Designing a minibinder against Pantoea FliT

The target is FliT, a flagellar protein from the bacterium Pantoea. Its binding site is mostly helical, with hydrophobic side chains set among charged ones and a short loop alongside.

Target sequence: MTEQDMQLLRDVLIGEATLAILNDNTRVSWPGILNKLNSFLKTESDIHRIDALKLAINDVSDEIKRRDALQRSAMGEFTMNSTDSYDDLTWH

Starting binder, 68 residues: SKKRLLRRLKAGRKTLVSVYDMAFKRNPNPYDENYEAIAFAIKHVARAMKILKSMIAAIEAAGGQDDD

Predicted structure:
Amino acid sequence: MTEQDMQLLRDVLIGEATLAILNDNTRVSWPGILNKLNSFLKTESDIHRIDALKLAINDVSDEIKRRDALQRSAMGEFTMNSTDSYDDLTWH
Amino acid sequence: SKKRLLRRLKAGRKTLVSVYDMAFKRNPNPYDENYEAIAFAIKHVARAMKILKSMIAAIEAAGGQDDD
Repeated sequence: MTEQDMQLLRDVLIGEATLAILNDNTRVSWPGILNKLNSFLKTESDIHRIDALKLAINDVSDEIKRRDALQRSAMGEFTMNSTDSYDDLTWH
Repeated sequence: SKKRLLRRLKAGRKTLVSVYDMAFKRNPNPYDENYEAIAFAIKHVARAMKILKSMIAAIEAAGGQDDD
């Protein structure tokens, strides 16, 4: 499977997560997308789809971090979680 | 078969078009706190739709169509 095929699969899986949210008649949100992708990962057995799900989850997590950083900068708010060791958990 | 592969690719693309329409046309409110999450989803869906369209066109060009 090529890297282009992996990118396509990642994008398709984000679309499927979005469809699942819309079918639940709920609003599309960062936690919503993340929850659907994690749910898919728990039942997925295909190695390529598992890898694509992990990439999609990582992309969503990065966008959440960016959003949280902008909110902290705009509000001048301290957060207790700014020093967590996330790097060790997601580092390949 | 090639015919079955084309049908699956076209069905997958049609599904993504439906997601795009529902997410974009019904909720493009820049004041929605979820606007950025919606834009992210739309961006990835649109990219997948474009790639699938190119793949379908390439397969049709390479192998001919029974619907010519």

All structures and binding outcomes here are computed, and none has been tested by experiment.

At the start, the binder's second helix runs from the target's Arg27 to Ser29 loop, past Trp30, Ile14 and Asp11, to Leu8. Its first helix touches target Thr18, Leu19 and Leu22. Each step makes a mutation in the parent, the best binder so far, and is judged against it. Only an improvement replaces the parent.

Step 1. Should I worry that p.Phe40Asp might wreck binding?

Result: Yes, binding is predicted to worsen greatly. Phe40, on the second helix, lies against target Ile14, Trp30, Val60 and Glu63, whereas the aspartate variant cannot be placed reliably. The likely cause is that a large ring leaves a mostly hydrophobic pocket and a negative charge arrives beside Glu63.

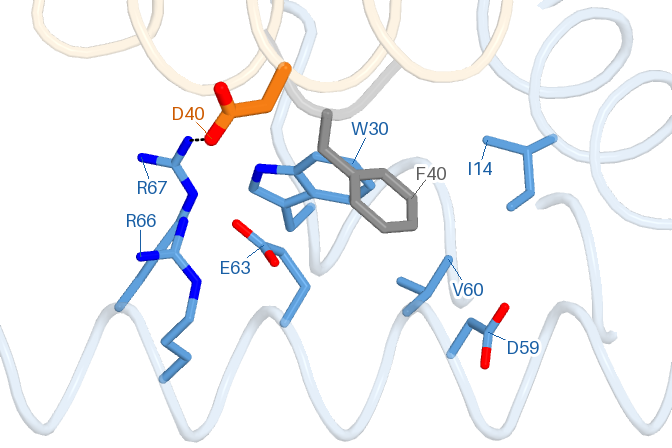
The p.Phe40Asp site, with the old side chain gray, the new one orange, and target residues including Ile14, Trp30, Val60 and Glu63 blue. These views use one predicted model apiece and draw its polar contacts as dashes; the discussion ignores those that don't recur across predictions.

Step 2. Should I expect p.His44Arg to boost binding?

Result: No, expect little change. His44, a turn further along, touches target Asp11 and Ile14 and hydrogen bonds to Asp11. Arginine keeps the packing but trades that bond for a salt bridge to target Asp59, apparently an even exchange.

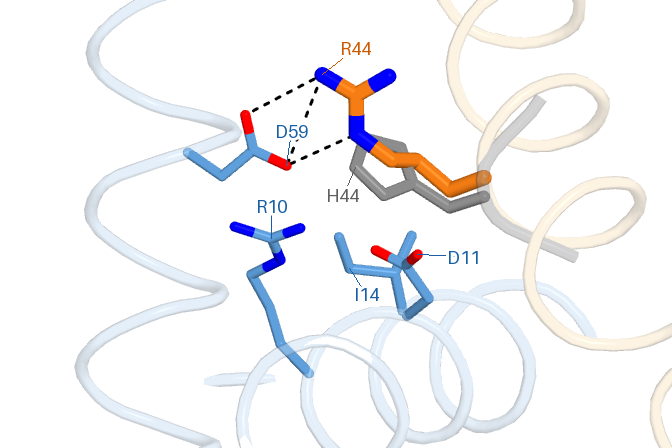
The p.His44Arg site with target Arg10, Asp11, Ile14 and Asp59.

Step 3. Is p.Ala48Lys an upgrade over the parent?

Result: No, it is a large predicted downgrade. Ala48, on the second helix, sits against target Asp11. Lysine might seem a natural partner for that acid, but no dependable binding mode emerges. There may be too little room for a long side chain.

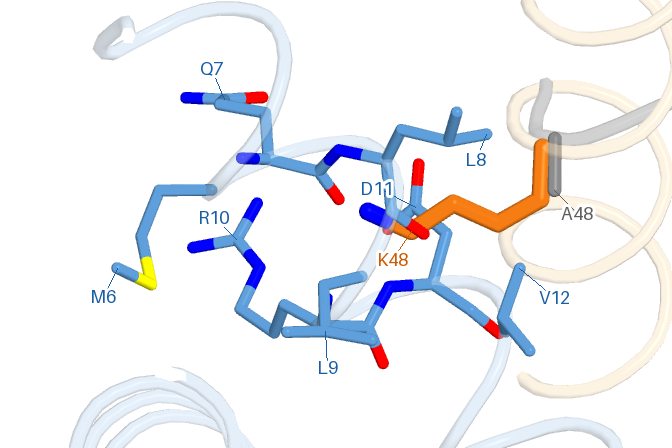
The p.Ala48Lys variant laid onto the parent's pose, with target Met6 through Val12.

Step 4. What is the call on p.Ala48Arg: keep, cut or indifferent?

Result: Cut; predicted binding is far worse. Replacing the methyl group beside target Asp11 again leaves the binder's placement uncertain. Both long, positive residues fare alike, suggesting that a close fit matters more here than complementary charge.

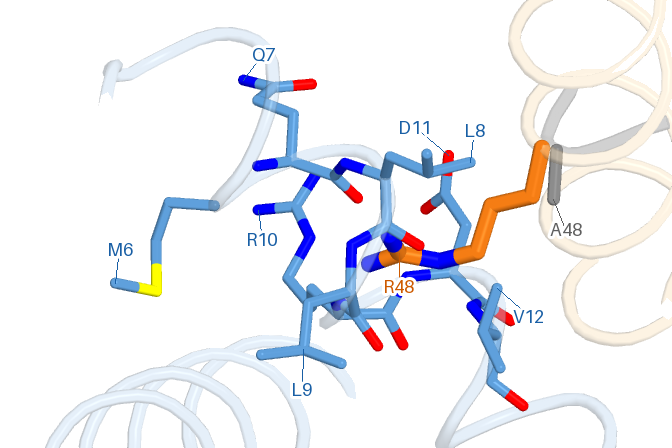
The p.Ala48Arg variant laid onto the parent's pose, with target Met6 through Val12.

Step 5. Is there reason to fear that p.Ala37Val harms binding?

Result: Yes, binding is predicted to worsen. Ala37, on the second helix, rests on target Ser29 and Trp30. Valine also reaches target Val28 and Ile33, but binder Asn34 loses touch with Ser29. The branched side chain may wedge the helix off its preferred seat on the loop, despite the added contacts.

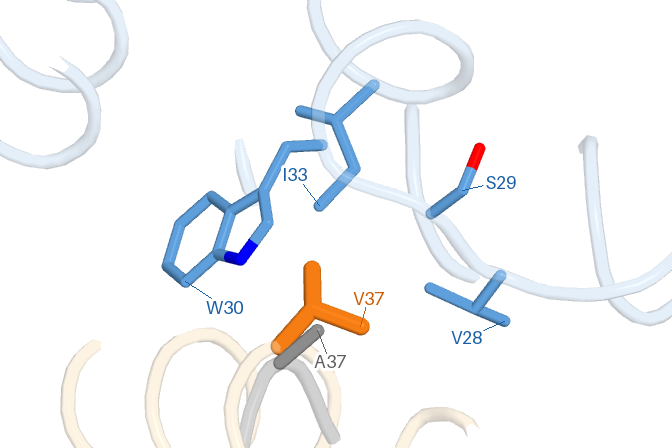
The p.Ala37Val site, with the parent laid onto the new pose beside target Val28, Ser29, Trp30 and Ile33.

Step 6. Is p.Leu52Asp likely to strengthen binding?

Result: No, expect a steep decline. Leu52, late in the second helix, meets target Leu8, and with aspartate there is no convincing model of the complex. Holding a carboxylate against leucine probably costs hydration and offers no polar partner in return.

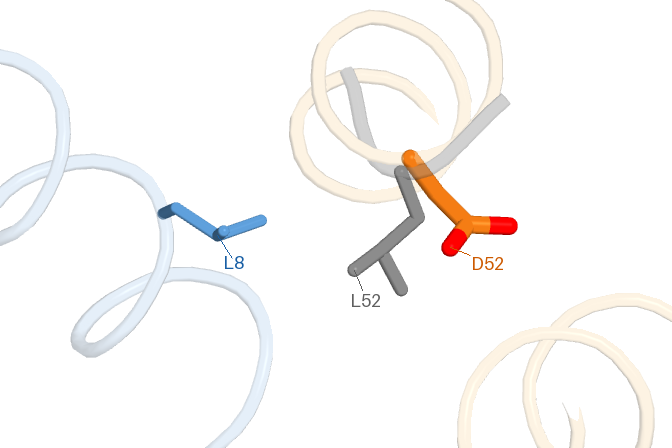
The p.Leu52Asp variant laid onto the parent's pose, with target Leu8.

Step 7. Does p.Glu36Gln improve on the parent?

Result: Yes, it is a large predicted upgrade, and Gln36 is carried forward. Glu36, on the second helix, only grazes target Trp30 and Arg67, while glutamine settles against Arg67 and the binder shifts. On the first helix, Leu5 and Leu9 now meet target Val12, and Arg8 forms a salt bridge with target Glu16. Binder Val19 leaves target Thr18 and Leu19, and binder Met22 leaves target Leu22.

Removing an acid near an arginine is not an obvious gain. The benefit may come from the repositioned first helix, or from bringing less negative charge to an acid-rich site.

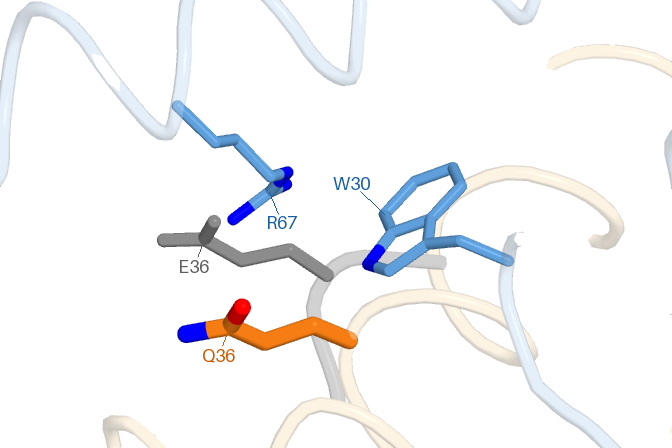
The p.Glu36Gln site with target Trp30 and Arg67.

Step 8. Keep, cut or indifferent on p.Ala41Thr?

Result: Cut; modelled binding falls sharply. Ala41, in the middle of the second helix, faces target Thr18, and the threonine variant finds no reliable position on the target. Even a modest branch seems to crowd this spot.

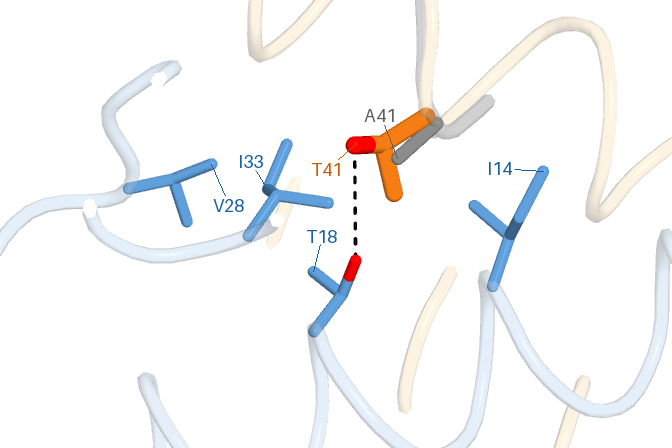
The p.Ala41Thr site with target Ile14, Thr18, Val28 and Ile33.

Step 9. Should I worry that p.His44Lys might spoil binding?

Result: No, it is predicted to leave binding about the same. Lysine stays against target Asp11 and Ile14 and, like arginine, swaps the Asp11 hydrogen bond for a salt bridge to target Asp59. Binder Arg47 loses its packing against Asp11 and comes near the similarly charged target Arg10. The gains and losses may cancel.

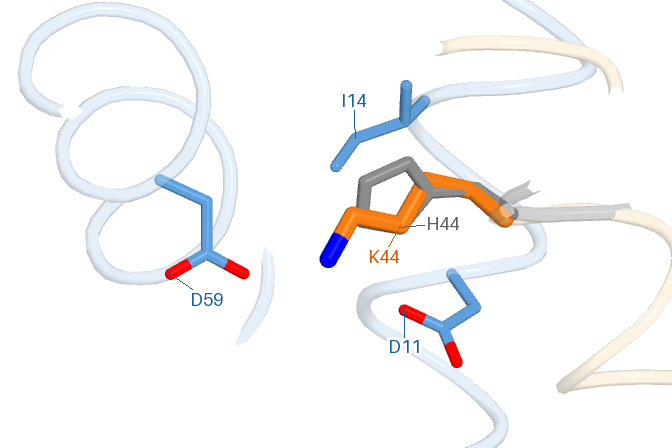
The p.His44Lys site with target Asp11, Ile14 and Asp59.

Step 10. Should I expect a boost from p.Asn34Gln?

Result: Yes, a boost is predicted, and Gln34 joins the parent. Asn34, early in the second helix, touches target Arg27 and hydrogen bonds to the backbone of target Val28. Glutamine keeps both interactions and also packs against Val28, so its extra methylene plausibly improves the fit to the loop. Nearby, contact with target Ser29 passes from binder Ala37 to Glu33.

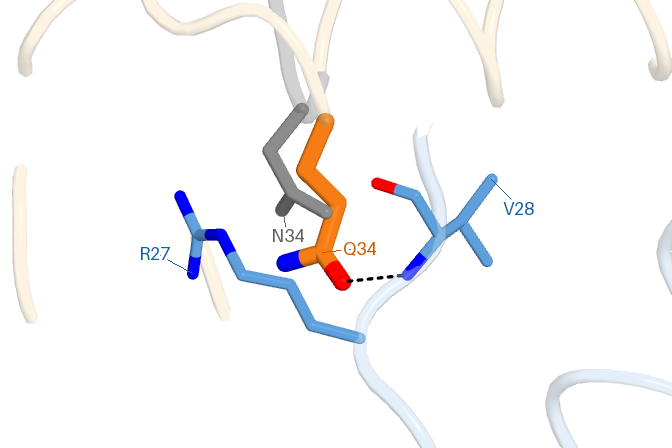
The p.Asn34Gln site with target Arg27 and Val28.

Step 11. With Gln34 in place, is p.His44Lys an upgrade?

Result: No, it is a predicted sideways move. Lysine still touches target Asp11 and Ile14, but the hydrogen bond goes, as does binder Arg47's packing against Asp11. No bridge to Asp59 compensates this time, which suggests that the hydrogen bond is dispensable.

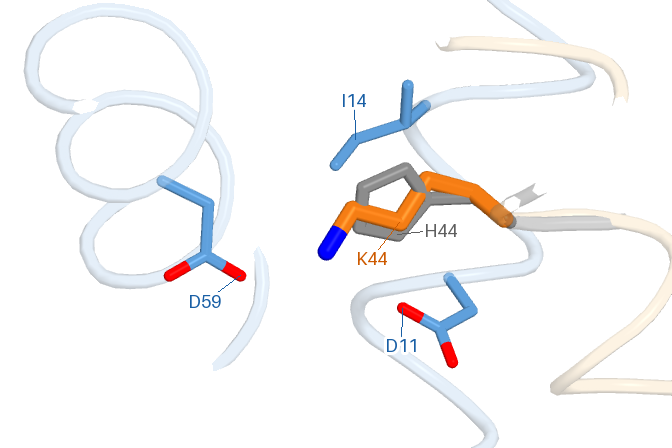
The p.His44Lys mutation beside target Asp11, Ile14 and Asp59.

Step 12. What is the call on p.Val19Lys: keep, cut or indifferent?

Result: Cut; computed binding is much worse. Val19, on the first helix, now rests on target Leu22. Lysine touches it too, but the binder shifts. Binder Arg8 loses its salt bridge to target Glu16, and binder Thr15 leaves target Leu19. Binder Leu9 moves from target Val12 to Gly15 and Leu19, while binder Leu5 meets Glu16. A long, charged residue on this hydrophobic patch probably pushes the helix out of register.

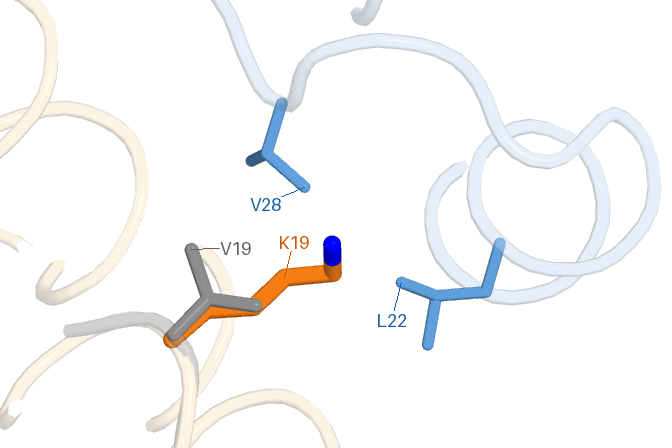
The p.Val19Lys site, with the parent laid onto the new pose beside target Leu22 and Val28.

Step 13. Need I worry that p.Leu52Ala will damage binding?

Result: No, predicted binding holds about level. Alanine only brushes target Leu8, where leucine made full contact, but binder Lys2 and Leu5 now reach Leu8 and may compensate. Binder Lys43 also comes near a like charge, target Arg66. The earlier loss with aspartate may therefore reflect charge more than missing bulk, although the parents differ.

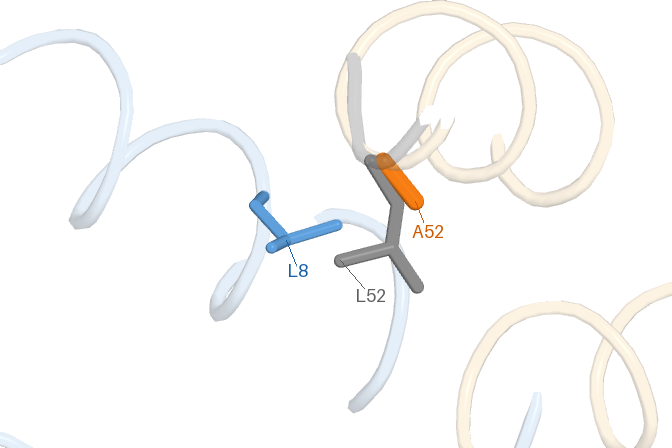
The p.Leu52Ala site with target Leu8.

Step 14. Should I expect p.Ala23Phe to enhance binding?

Result: No, expect essentially no change. Neither residue makes lasting contact with the target from this first-helix position, so the ring seems to have nothing to engage.

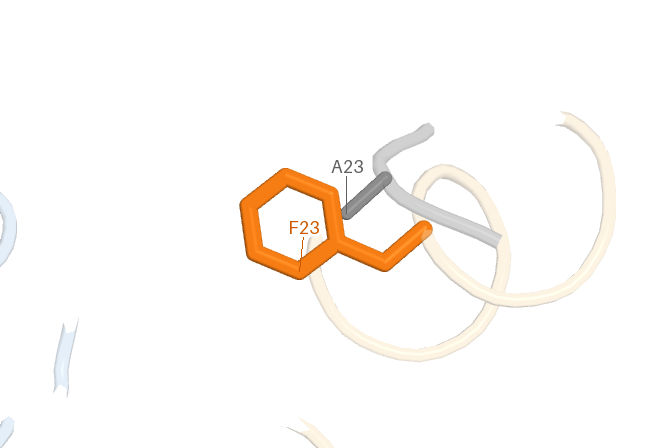
The p.Ala23Phe site, with no target residue close enough to draw.

Step 15. Is p.Tyr35Leu an upgrade over the parent?

Result: Yes, it is a predicted upgrade, and Leu35 is carried forward. Neither residue steadily touches the target from this second-helix position. Nearby, binder Ala37 regains target Ser29 from binder Glu33. Glu33 also exchanges its packing and backbone hydrogen bond with target Trp30 for a different hydrogen bond to that residue. The effect may be indirect; the contacts do not clearly explain it.

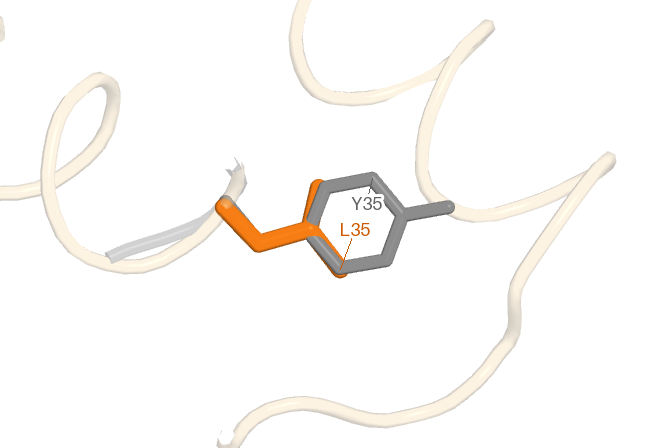
The p.Tyr35Leu site, with no target residue close enough to draw.

Step 16. With Leu35 in place, is p.His44Lys a keep, a cut or indifferent?

Result: Indifferent; predicted binding is flat. Lysine retains contact with target Asp11 and Ile14 without the hydrogen bond, and binder Arg47 again stops packing against Asp11. Binder Glu33 goes from hydrogen bonding with target Trp30 to resting on it. The preserved packing at position 44 may be what counts.

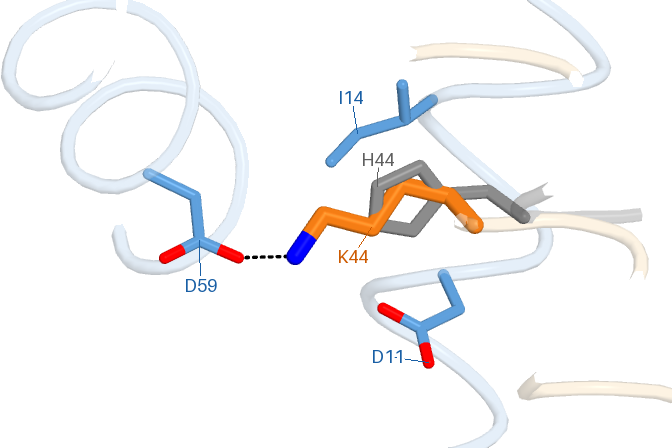
A close view of p.His44Lys with target Asp11, Ile14 and Asp59.

Step 17. Should I be concerned that p.Ala41Leu might weaken binding?

Result: Yes, a large loss is predicted. Leucine keeps alanine's contact with target Thr18 and adds target Ile33, but the first helix's contacts rearrange. Binder Leu9 moves from target Val12 to Gly15. Binder Thr15 and Leu16 leave target Leu19, which binder Arg8 now touches, and Thr15 meets target Leu22. As with threonine, extra bulk here appears to prevent a close fit.

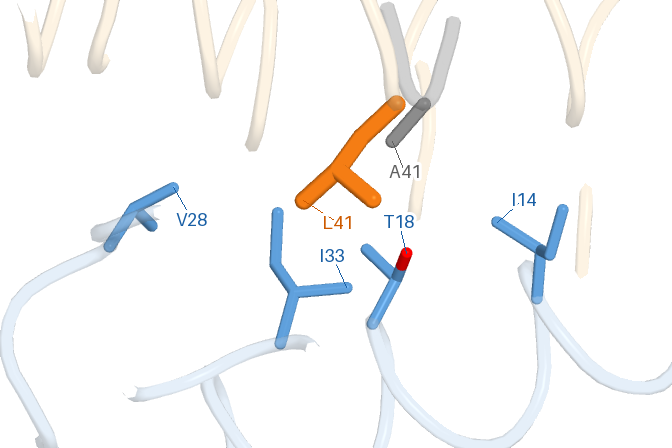
The p.Ala41Leu site with target Ile14, Thr18, Val28 and Ile33.

Step 18. Can I expect p.His44Gln to boost binding?

Result: No, expect about the same. Glutamine reproduces histidine's hydrogen bond to target Asp11 and its contacts with Asp11 and Ile14, though binder Arg47 no longer packs against Asp11. It seems a comparable substitute, and His44 stays.

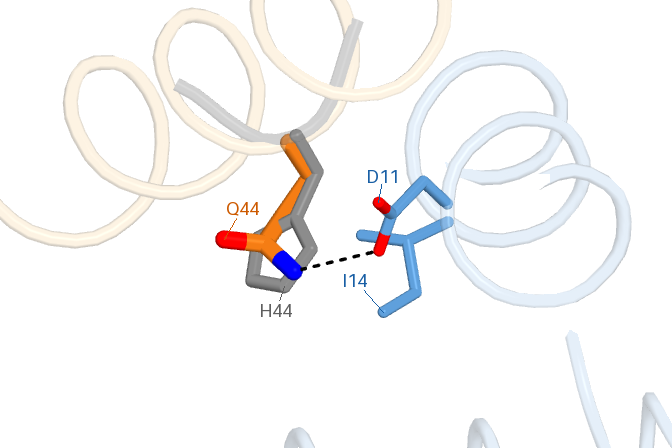
The p.His44Gln site with target Asp11 and Ile14.

The best design overall is p.Asn34Gln + p.Tyr35Leu + p.Glu36Gln. It is predicted to bind far better than the start, with a confidently modelled interface.

Final binder: SKKRLLRRLKAGRKTLVSVYDMAFKRNPNPYDEQLQAIAFAIKHVARAMKILKSMIAAIEAAGGQDDD

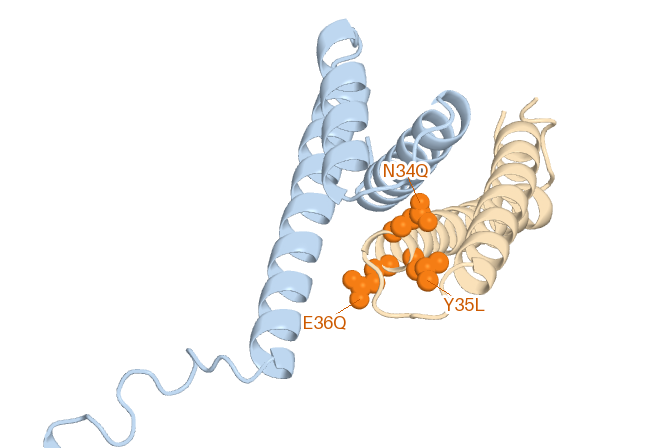
The whole final complex, with the target pale blue, the binder pale orange and the side chains that differ from the start as orange spheres.

The predictions favor a binder whose second helix lies close against FliT, with Phe40 in the pocket formed by target Ile14, Trp30, Val60 and Glu63, and with alanine at positions 37, 41 and 48. They favor Gln34 against the target's loop, neutral Gln36 against target Arg67 and, for less clear reasons, Leu35. Position 44 accepts histidine, arginine, lysine or glutamine, all of which cover target Asp11 and Ile14.

In the favored pose, the first helix sets Leu5 and Leu9 on target Val12, Arg8 by target Glu16, and Val19 on target Leu22, though of these only Val19 is probed by mutation. Near target Leu8, position 52 can be leucine or alanine. The predictions argue against enlarging the interface alanines and against putting charge on hydrophobic patches, as with binder Lys19, Asp40 or Asp52.